# Mutating a nanobody against a Sulfobacillus thioredoxin-like protein

The target is a Sulfobacillus protein with a thioredoxin-like fold, possibly one domain of a longer chain.

Target sequence: MAFLSDRDRQTLAEMFRDLKFPVHLELFINPDQEWSQHAQGILSEVVGLMPDLLHLETYHLEKNRLLAALYGVTAVPCIILRDKNEDDSGIRIIGIPAGYEFAVLVEDILDVSTGRNRLREKSLHYIRNLERDITMQVFVTPT

Starting nanobody (VHH): DVQLVESGGGLVQPGGSLRLSCAASESLFRLRVMAWYRQGPGEQRELVAVITPSGGTNYADSVKGRFTISRDNAKNMVYLLMSNLRPEDTAVYYCNRNDEGPWGQGTQVTVSS

In silico complex, binder last:
Amino acid sequence: MAFLSDRDRQTLAEMFRDLKFPVHLELFINPDQEWSQHAQGILSEVVGLMPDLLHLETYHLEKNRLLAALYGVTAVPCIILRDKNEDDSGIRIIGIPAGYEFAVLVEDILDVSTGRNRLREKSLHYIRNLERDITMQVFVTPT
Amino acid sequence: DVQLVESGGGLVQPGGSLRLSCAASESLFRLRVMAWYRQGPGEQRELVAVITPSGGTNYADSVKGRFTISRDNAKNMVYLLMSNLRPEDTAVYYCNRNDEGPWGQGTQVTVSS
């Protein structure tokens, strides 16, 4: 099943030309939940566009409760981004990365990959721990 | 096609110690979260300890304070130092990345007086 349109794939391929360093996406899911399955499908297609730089690992929340507790994951689907040094960026994206949240995901991937996010670390700190849809991403979007 | 080889098990008296090793063949091992699991006779496999690429750790309550997970990313190795062993720690121990195959053969730990 294709989750990304041809237009989305083309747009992403152009944006991902700016990728520099590897980004590690860690996805927590409940496999019985439709939204978790959907998030997994979208992320699989996204990382497949740049397999040398984008890496995905998927964790069933129930089977990985020790890791979930370590990362502070309490809701699924939840995406965690780690940078080239395997350090937790602190970024958490909760829910399906679709619509506005998809743009947020893509910009966060680019920021982590390029290091641009570091100049706005304080603003991202306030956003990272919110479970709600917040439009503060405008502070970290380089477009 | 990752291969996982566990070793270091054996027979030990209660209160004793063992150090388990897990050798991984995966070229991207340093990027993986790794974990130790165990399965006692007639029991389901249970998660014992987890370690992140950067060294963060967490433990099941039953082993907290007695077991220490560690890793050597240069050698693609994960370790489990088990101290103050109890008969209930008797199990086959496995390493794995996310409770999904492939699994190694495991290494038997038997705690008996």
């Amino acid at each position: 099943m294709a989750f990304l349109s041809d237009r989305d794939r083309q747009t992403l391929a152009e944006m991902f030309r700016d990728l520099k360093f590897p980004v590690h996406l860690e996805l927590f899911i409940n496999p019985d939940q439709e939204w978790s399955q959907h998030a997994q499908g979208i992320l699989s297609e996204v990382v497949g566009l740049m397999p040398d730089l984008l890496h995905l690992e998927t964790y069933h929340l129930e089977k990985n409760r020790l890791l979930a507790a370590l990362y502070g994951v309490t809701a699924v689907p939840c995406i965690i981004l780690r940078d080239k040094n395997e350090d937790d960026s602190g970024i958490r994206i909760i829910g399906i990365p679709a619509g506005y949240e998809f743009a947020v995901l893509v910009e966060d991937i680019l920021d982590v990959s390029t290091g641009r996010n570091r100049l706005r670390e304080k603003s991202l700190h306030y956003i990272r721990n919110l479970e709600r849809d917040i439009t503060m991403q405008v502070f970290v979007t380089p477009t | 096609d990752v291969q996982l080889v566990e070793s270091g098990g054996g027979l030990v008296q209660p209160g004793g110690s063992l150090r388990l090793s897990c050798a991984a063949s995966e070229s991207l091992f340093r990027l993986r979260v790794m974990a130790w699991y165990r399965q006692g006779p007639g029991e389901q496999r249970e998660l014992v300890a987890v370690i992140t690429p950067s060294g963060g750790t967490n433990y099941a309550d039953s082993v907290k304070g007695r077991f220490t997970i560690s890793r050597d990313n240069a050698k693609n190795m994960v370790y489990l130092l088990m101290s103050n062993l109890r008969p209930e720690d008797t199990a086959v121990y496995y390493c794995n990345r996310n409770d999904e195959g492939p699994w190694g053969q495991g290494t038997q730990v038997t705690v008996s007086s």

Numbering runs sequentially along each chain, with no antibody scheme. The target's site combines a hydrophobic helical patch (Leu66, Leu67, Leu70, Tyr71), strands bearing His24, Glu26, Glu57, Tyr59 and Arg82, and loops bearing Lys63 and the acidic pair Glu86 and Asp87.

All structures and binding effects described here are computed, not measured. Each mutant is compared with the parent sequence, the best design up to that point.

## R32K+N98Y

What happens with lysine at CDR1 position 32 and tyrosine at CDR3 position 98?

Result: The pair is predicted to weaken binding greatly. In the parent, binder Arg32 and Asn98 both engage target Glu57, by salt bridge and hydrogen bond respectively. The mutant cannot be placed reliably, so its contacts are unknown and neither mutation can be singled out.

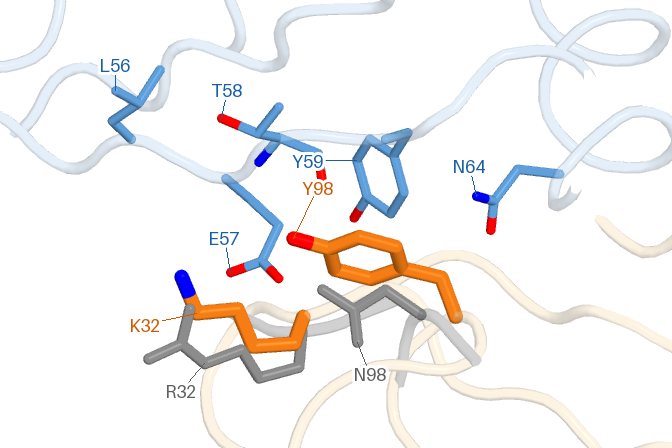
R32K+N98Y laid onto the parent's pose near target Glu57 and Tyr59, with old side chains gray, new ones orange and target residues blue. These views use one predicted model apiece and draw its polar contacts as dashes; the description keeps to bonds found in a majority of the models.

## T52D+G56S

How do an aspartate and a serine fare in CDR2?

Result: This mutant outperforms in silico and becomes the parent sequence. Binder Thr52 and Gly56 only graze the helical patch. Asp52 packs and hydrogen-bonds with target Tyr71 and forms a salt bridge with Arg82, while Ser56 rests on Leu70. These gains apparently outweigh the contacts binder Leu31 loses with target His24 and Arg82, and Asn98 with Glu57.

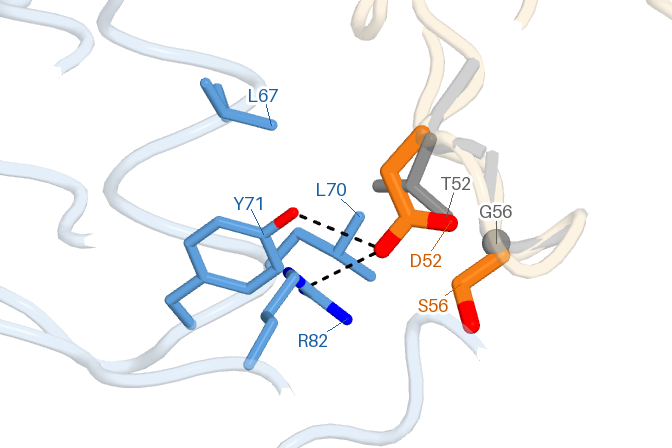
T52D+G56S beside target Leu70, Tyr71 and Arg82.

## S54K+G101P

What about lysine in CDR2 with proline in CDR3?

Result: The predicted effect is positive, and both mutations are carried forward. Where binder Ser54 hardly reaches the target, Lys54 packs on Glu86, hydrogen-bonds to the Asn85 backbone and pairs with Asp87. A long, positive side chain plausibly suits this acidic loop. Position 101 makes no lasting contact either way, but neighboring Glu100 gains a salt bridge with target Lys63, so the proline may contribute too.

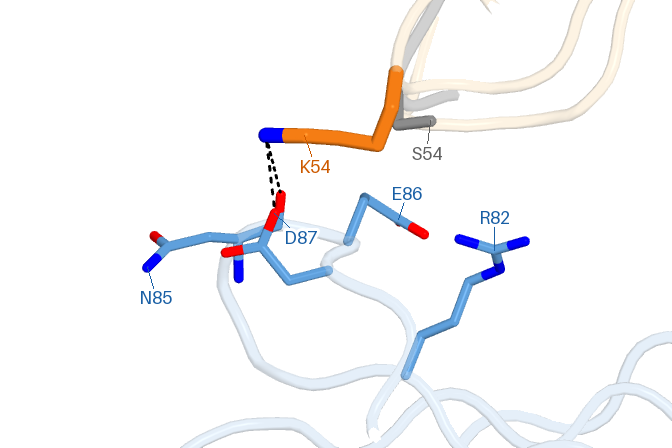
S54K beside target Asn85, Glu86 and Asp87.

## P53K+K54N

What if the lysine moves back one position, leaving asparagine behind?

Result: Predicted binding is about the same, and the parent stays. Binder Lys53 adds a salt bridge with target Glu86, while Asn54 trades the Asn85 and Asp87 contacts for a hydrogen bond to the Glu86 backbone. Binder Asp52 also loses its bridge to target Arg82. Gains and losses seem to cancel.

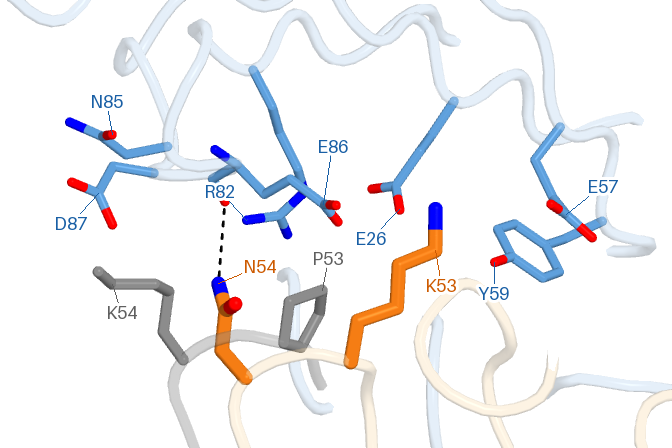
P53K+K54N near target Arg82, Glu86 and Asp87.

## R32N+D52M

How does the binder respond to neutral residues at 32 and 52?

Result: It comes out far behind in the prediction. Binder Met52 packs on target Leu70 and Tyr71 but cannot reproduce aspartate's polar bonds. Asn32 gives up arginine's faint contact with target Glu57, and binder Val33 and Lys54 lose contacts too. Hydrophobic packing at 52 seems a poor substitute, though Asn32 may share responsibility.

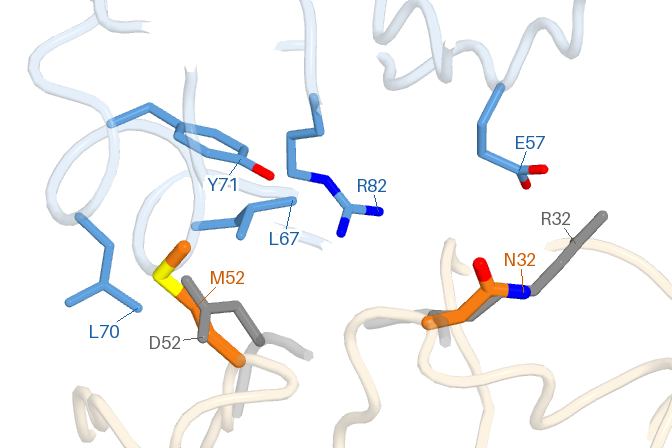
R32N+D52M near target Glu57, Leu70, Tyr71 and Arg82.

## D99T

What does threonine do at CDR3 position 99?

Result: The mutant underperforms in silico. Binder Asp99 lies against target Lys63, whereas Thr99 has no persistent partner. That lost contact may matter, or threonine's branched side chain may fit the loop poorly.

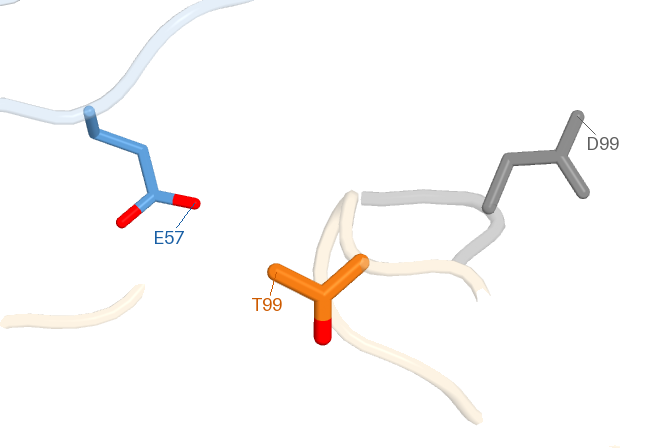
D99T near target Glu57, with the parent laid onto the mutant's pose.

## L31H+N58W

What follows from histidine in CDR1 and tryptophan in CDR2?

Result: The predicted effect is strongly negative. In the parent, binder Leu31 packs on target Glu86, and Asn58 sits against Leu66, hydrogen-bonded to its backbone. Tryptophan might crowd that helix, but without a trustworthy pose for the mutant the cause remains open.

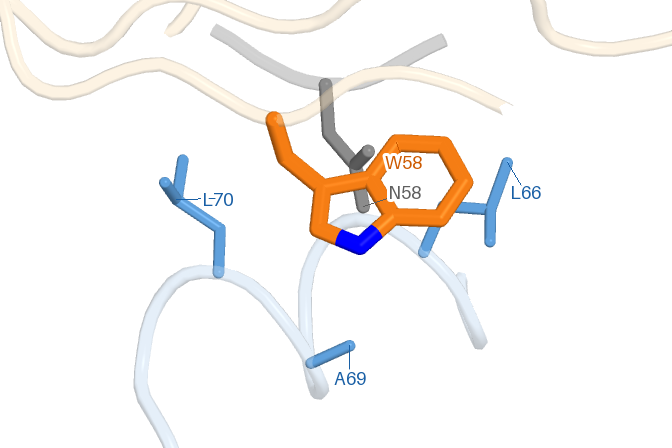
N58W beside target Leu66, Ala69 and Leu70.

## P53L

How does leucine compare with proline at CDR2 position 53?

Result: P53L is predicted to strengthen binding and joins the parent sequence. Both residues pack on target Glu86. The visible change is at binder Arg32, which gains a salt bridge with target Glu26 while nearing the like-charged Arg82. Replacing the rigid proline may let the loops settle differently.

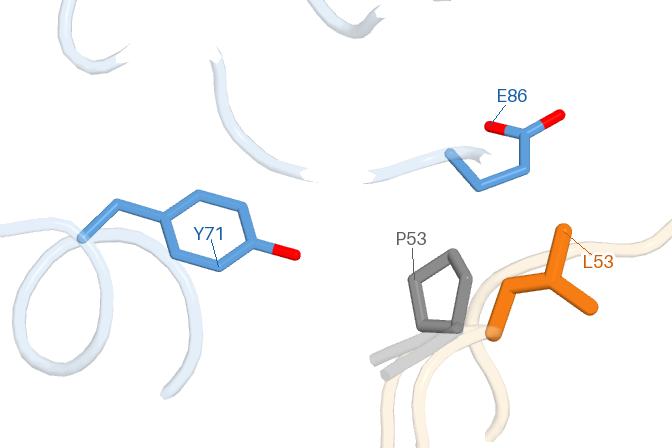
P53L beside target Tyr71 and Glu86.

## V33A+L53F

What if position 33 shrinks while position 53 grows?

Result: The mutant falls far behind in the prediction. Binder Val33 spans target Tyr59 and Leu67, but Ala33 reaches only Leu67, and Phe53 merely brushes Glu86. Binder Arg32 also shifts from target Glu26 and Glu86 to Glu57. Poorer packing at either position could be responsible.

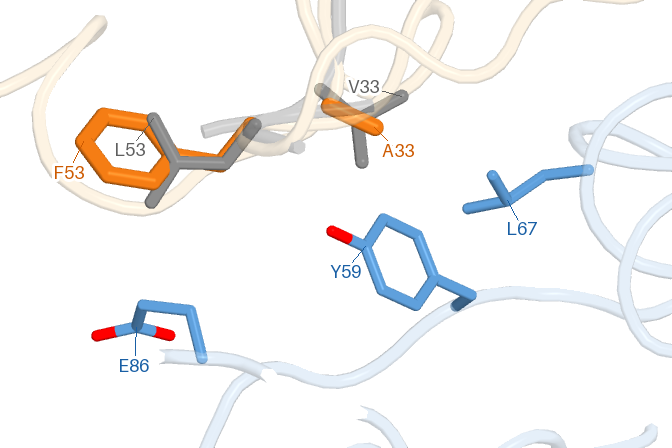
V33A+L53F beside target Tyr59, Leu67 and Glu86.

## D52T+K54R

How does the original threonine at 52 fare alongside arginine at 54?

Result: This combination is predicted to weaken binding sharply. Binder Arg54 preserves lysine's contacts with the acidic loop. Thr52 still packs on target Tyr71 but lacks the hydrogen bond to it and the salt bridge with Arg82, making D52T the likelier cause.

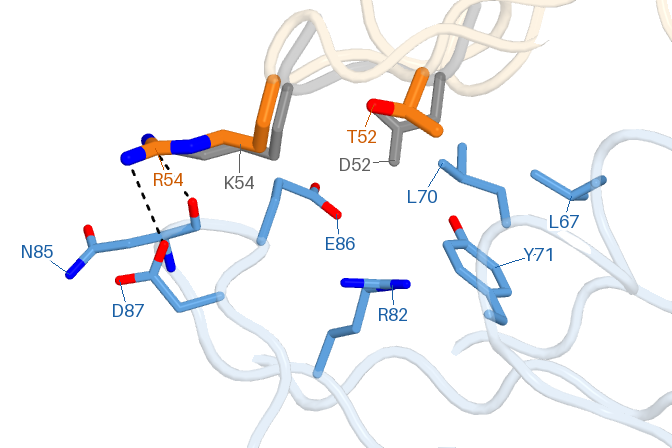
D52T+K54R near target Tyr71, Arg82, Glu86 and Asp87.

## F29T+D99S

What do small hydroxyl side chains do in CDR1 and CDR3?

Result: The prediction is essentially unchanged, so the parent stays. Binder Phe29 only skims target Glu86, and Thr29 makes no regular contact. Ser99 touches target Lys63 as faintly as Asp99 now does, suggesting that charge is dispensable here. Binder Asp52 loses its bridge to target Arg82, and Asn98 its backbone hydrogen bond to Lys63, without evident cost.

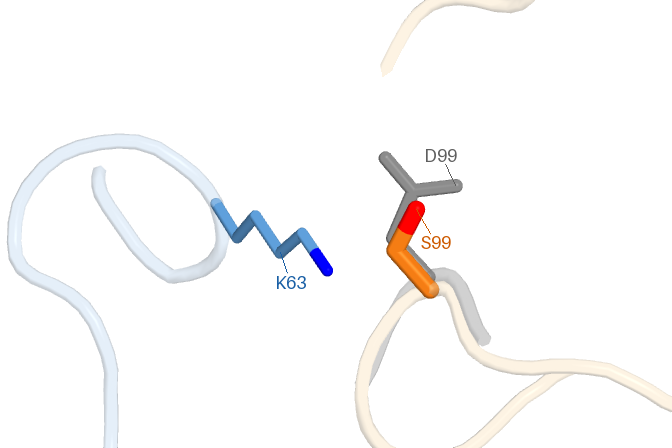
D99S beside target Lys63.

## K54H+N58Q

How do histidine and glutamine perform in CDR2?

Result: They underperform in silico. Binder His54, probably mostly neutral, packs and hydrogen-bonds with target Glu86 but loses Asn85 and Asp87. The longer Gln58 still touches target Leu66 yet misses its backbone hydrogen bond, and binder Asp52 parts from target Arg82. Any of these losses could contribute.

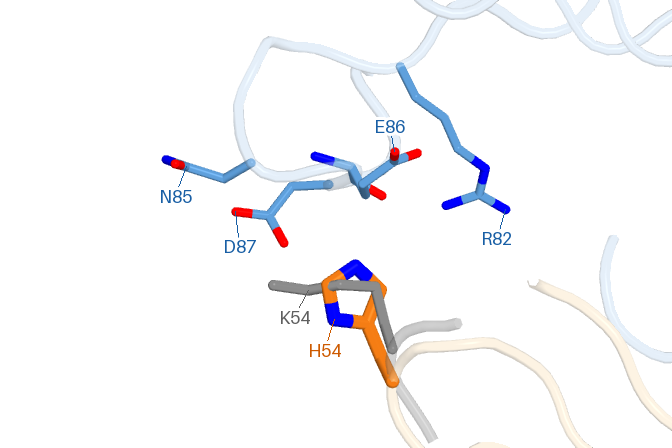
K54H beside target Asn85, Glu86 and Asp87.

## R30Y+D52G

What comes of tyrosine at 30 and glycine at 52?

Result: The predicted effect is negative and large. Binder position 30 has no stable contact before or after. Gly52, lacking a side chain, abandons target Tyr71 and Arg82, and binder Val33 slips off target Tyr59. The contacts again point toward position 52.

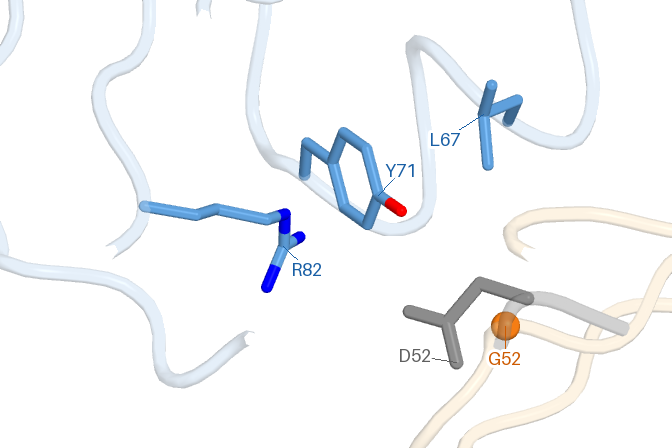
D52G beside target Leu67, Tyr71 and Arg82.

## V33Y+L53Y

What happens when positions 33 and 53 both become tyrosine?

Result: The mutant underperforms by a wide margin in silico. The partners remain the same: target Tyr59 and Leu67 for position 33, and Glu86 for 53. However, binder Val50 loses target Leu67 and Asp52 loses Arg82, suggesting that the bulky rings displace their neighbors.

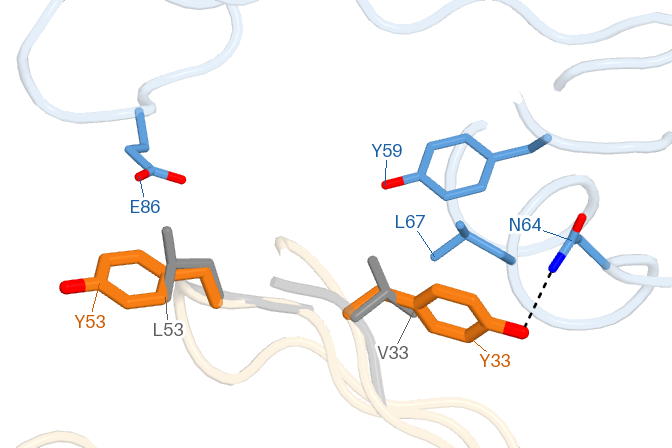
V33Y+L53Y beside target Tyr59, Leu67 and Glu86.

## R32K+K54R

What if arginine and lysine trade places?

Result: The mutant comes out level in the prediction and is not adopted. Binder Lys32 retains target His24, Glu57 and Glu86, losing the Glu26 bridge but also the closeness to Arg82. Arg54 keeps target Glu86 and Asp87, though not Asn85. Either positive residue seems workable, which casts suspicion on N98Y in the earlier R32K mutant, although that parent differed.

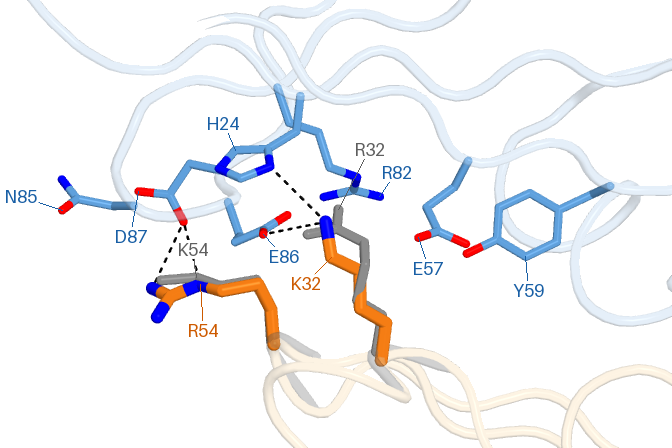
R32K+K54R near target His24, Glu57, Glu86 and Asp87.

## R32Y

How does tyrosine alone perform at CDR1 position 32?

Result: It is predicted to weaken binding. Binder Tyr32 packs on target Glu57 but lacks arginine's hydrogen bond to His24 and salt bridges with Glu26 and Glu86. New contacts from binder Arg30 and Leu31 to target Glu86 apparently do not compensate, supporting a positive charge at 32.

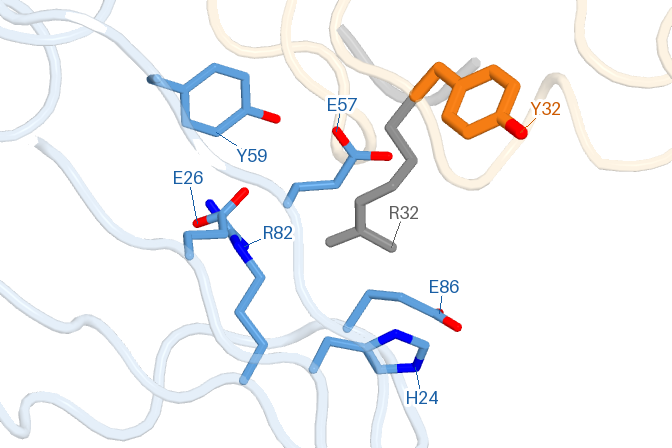
R32Y near target His24, Glu26, Glu57 and Glu86.

## The resulting design

The best design carries T52D+P53L+K54 from S54K, together with G56S+G101P. It comes out far ahead of the starting nanobody in the prediction, with a confidently modelled interface.

Final sequence: DVQLVESGGGLVQPGGSLRLSCAASESLFRLRVMAWYRQGPGEQRELVAVIDLKGSTNYADSVKGRFTISRDNAKNMVYLLMSNLRPEDTAVYYCNRNDEPPWGQGTQVTVSS

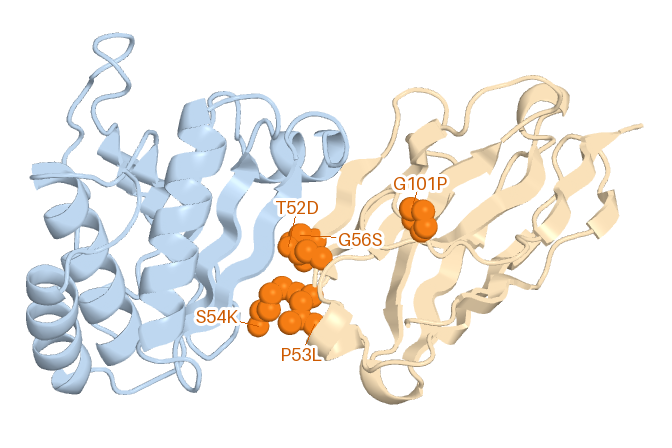
The final complex, with the target pale blue, the binder pale orange and the mutated side chains as orange spheres.

## What this target wants from a binder

The predictions favor aspartate at binder position 52, facing target Tyr71 and Arg82. Every mutant that replaces it fares far worse, though each carries a second mutation. They also favor arginine or lysine at 32, among the target's glutamates, and at 54, against its acidic loop. Binder Arg97 and Glu100 add charge pairs with target Glu57 and Lys63.

Moderately sized aliphatic residues supply the favored packing: binder Val33, Leu47 and Val50 around target Tyr59, Leu66 and Leu67, and Leu53 against Glu86. Small polar residues complete the modelled interface, with binder Ser56 on target Leu70, Asn58 bonded to the Leu66 backbone, and Asn98 meeting Tyr59, Lys63 and Asn64.

The predictions argue against tyrosine at 32 and threonine at 99. On the less direct evidence of paired mutations, they also discourage removing the charge at 52, resizing Val33, lengthening Asn58, and placing aromatic rings at 53 or 98.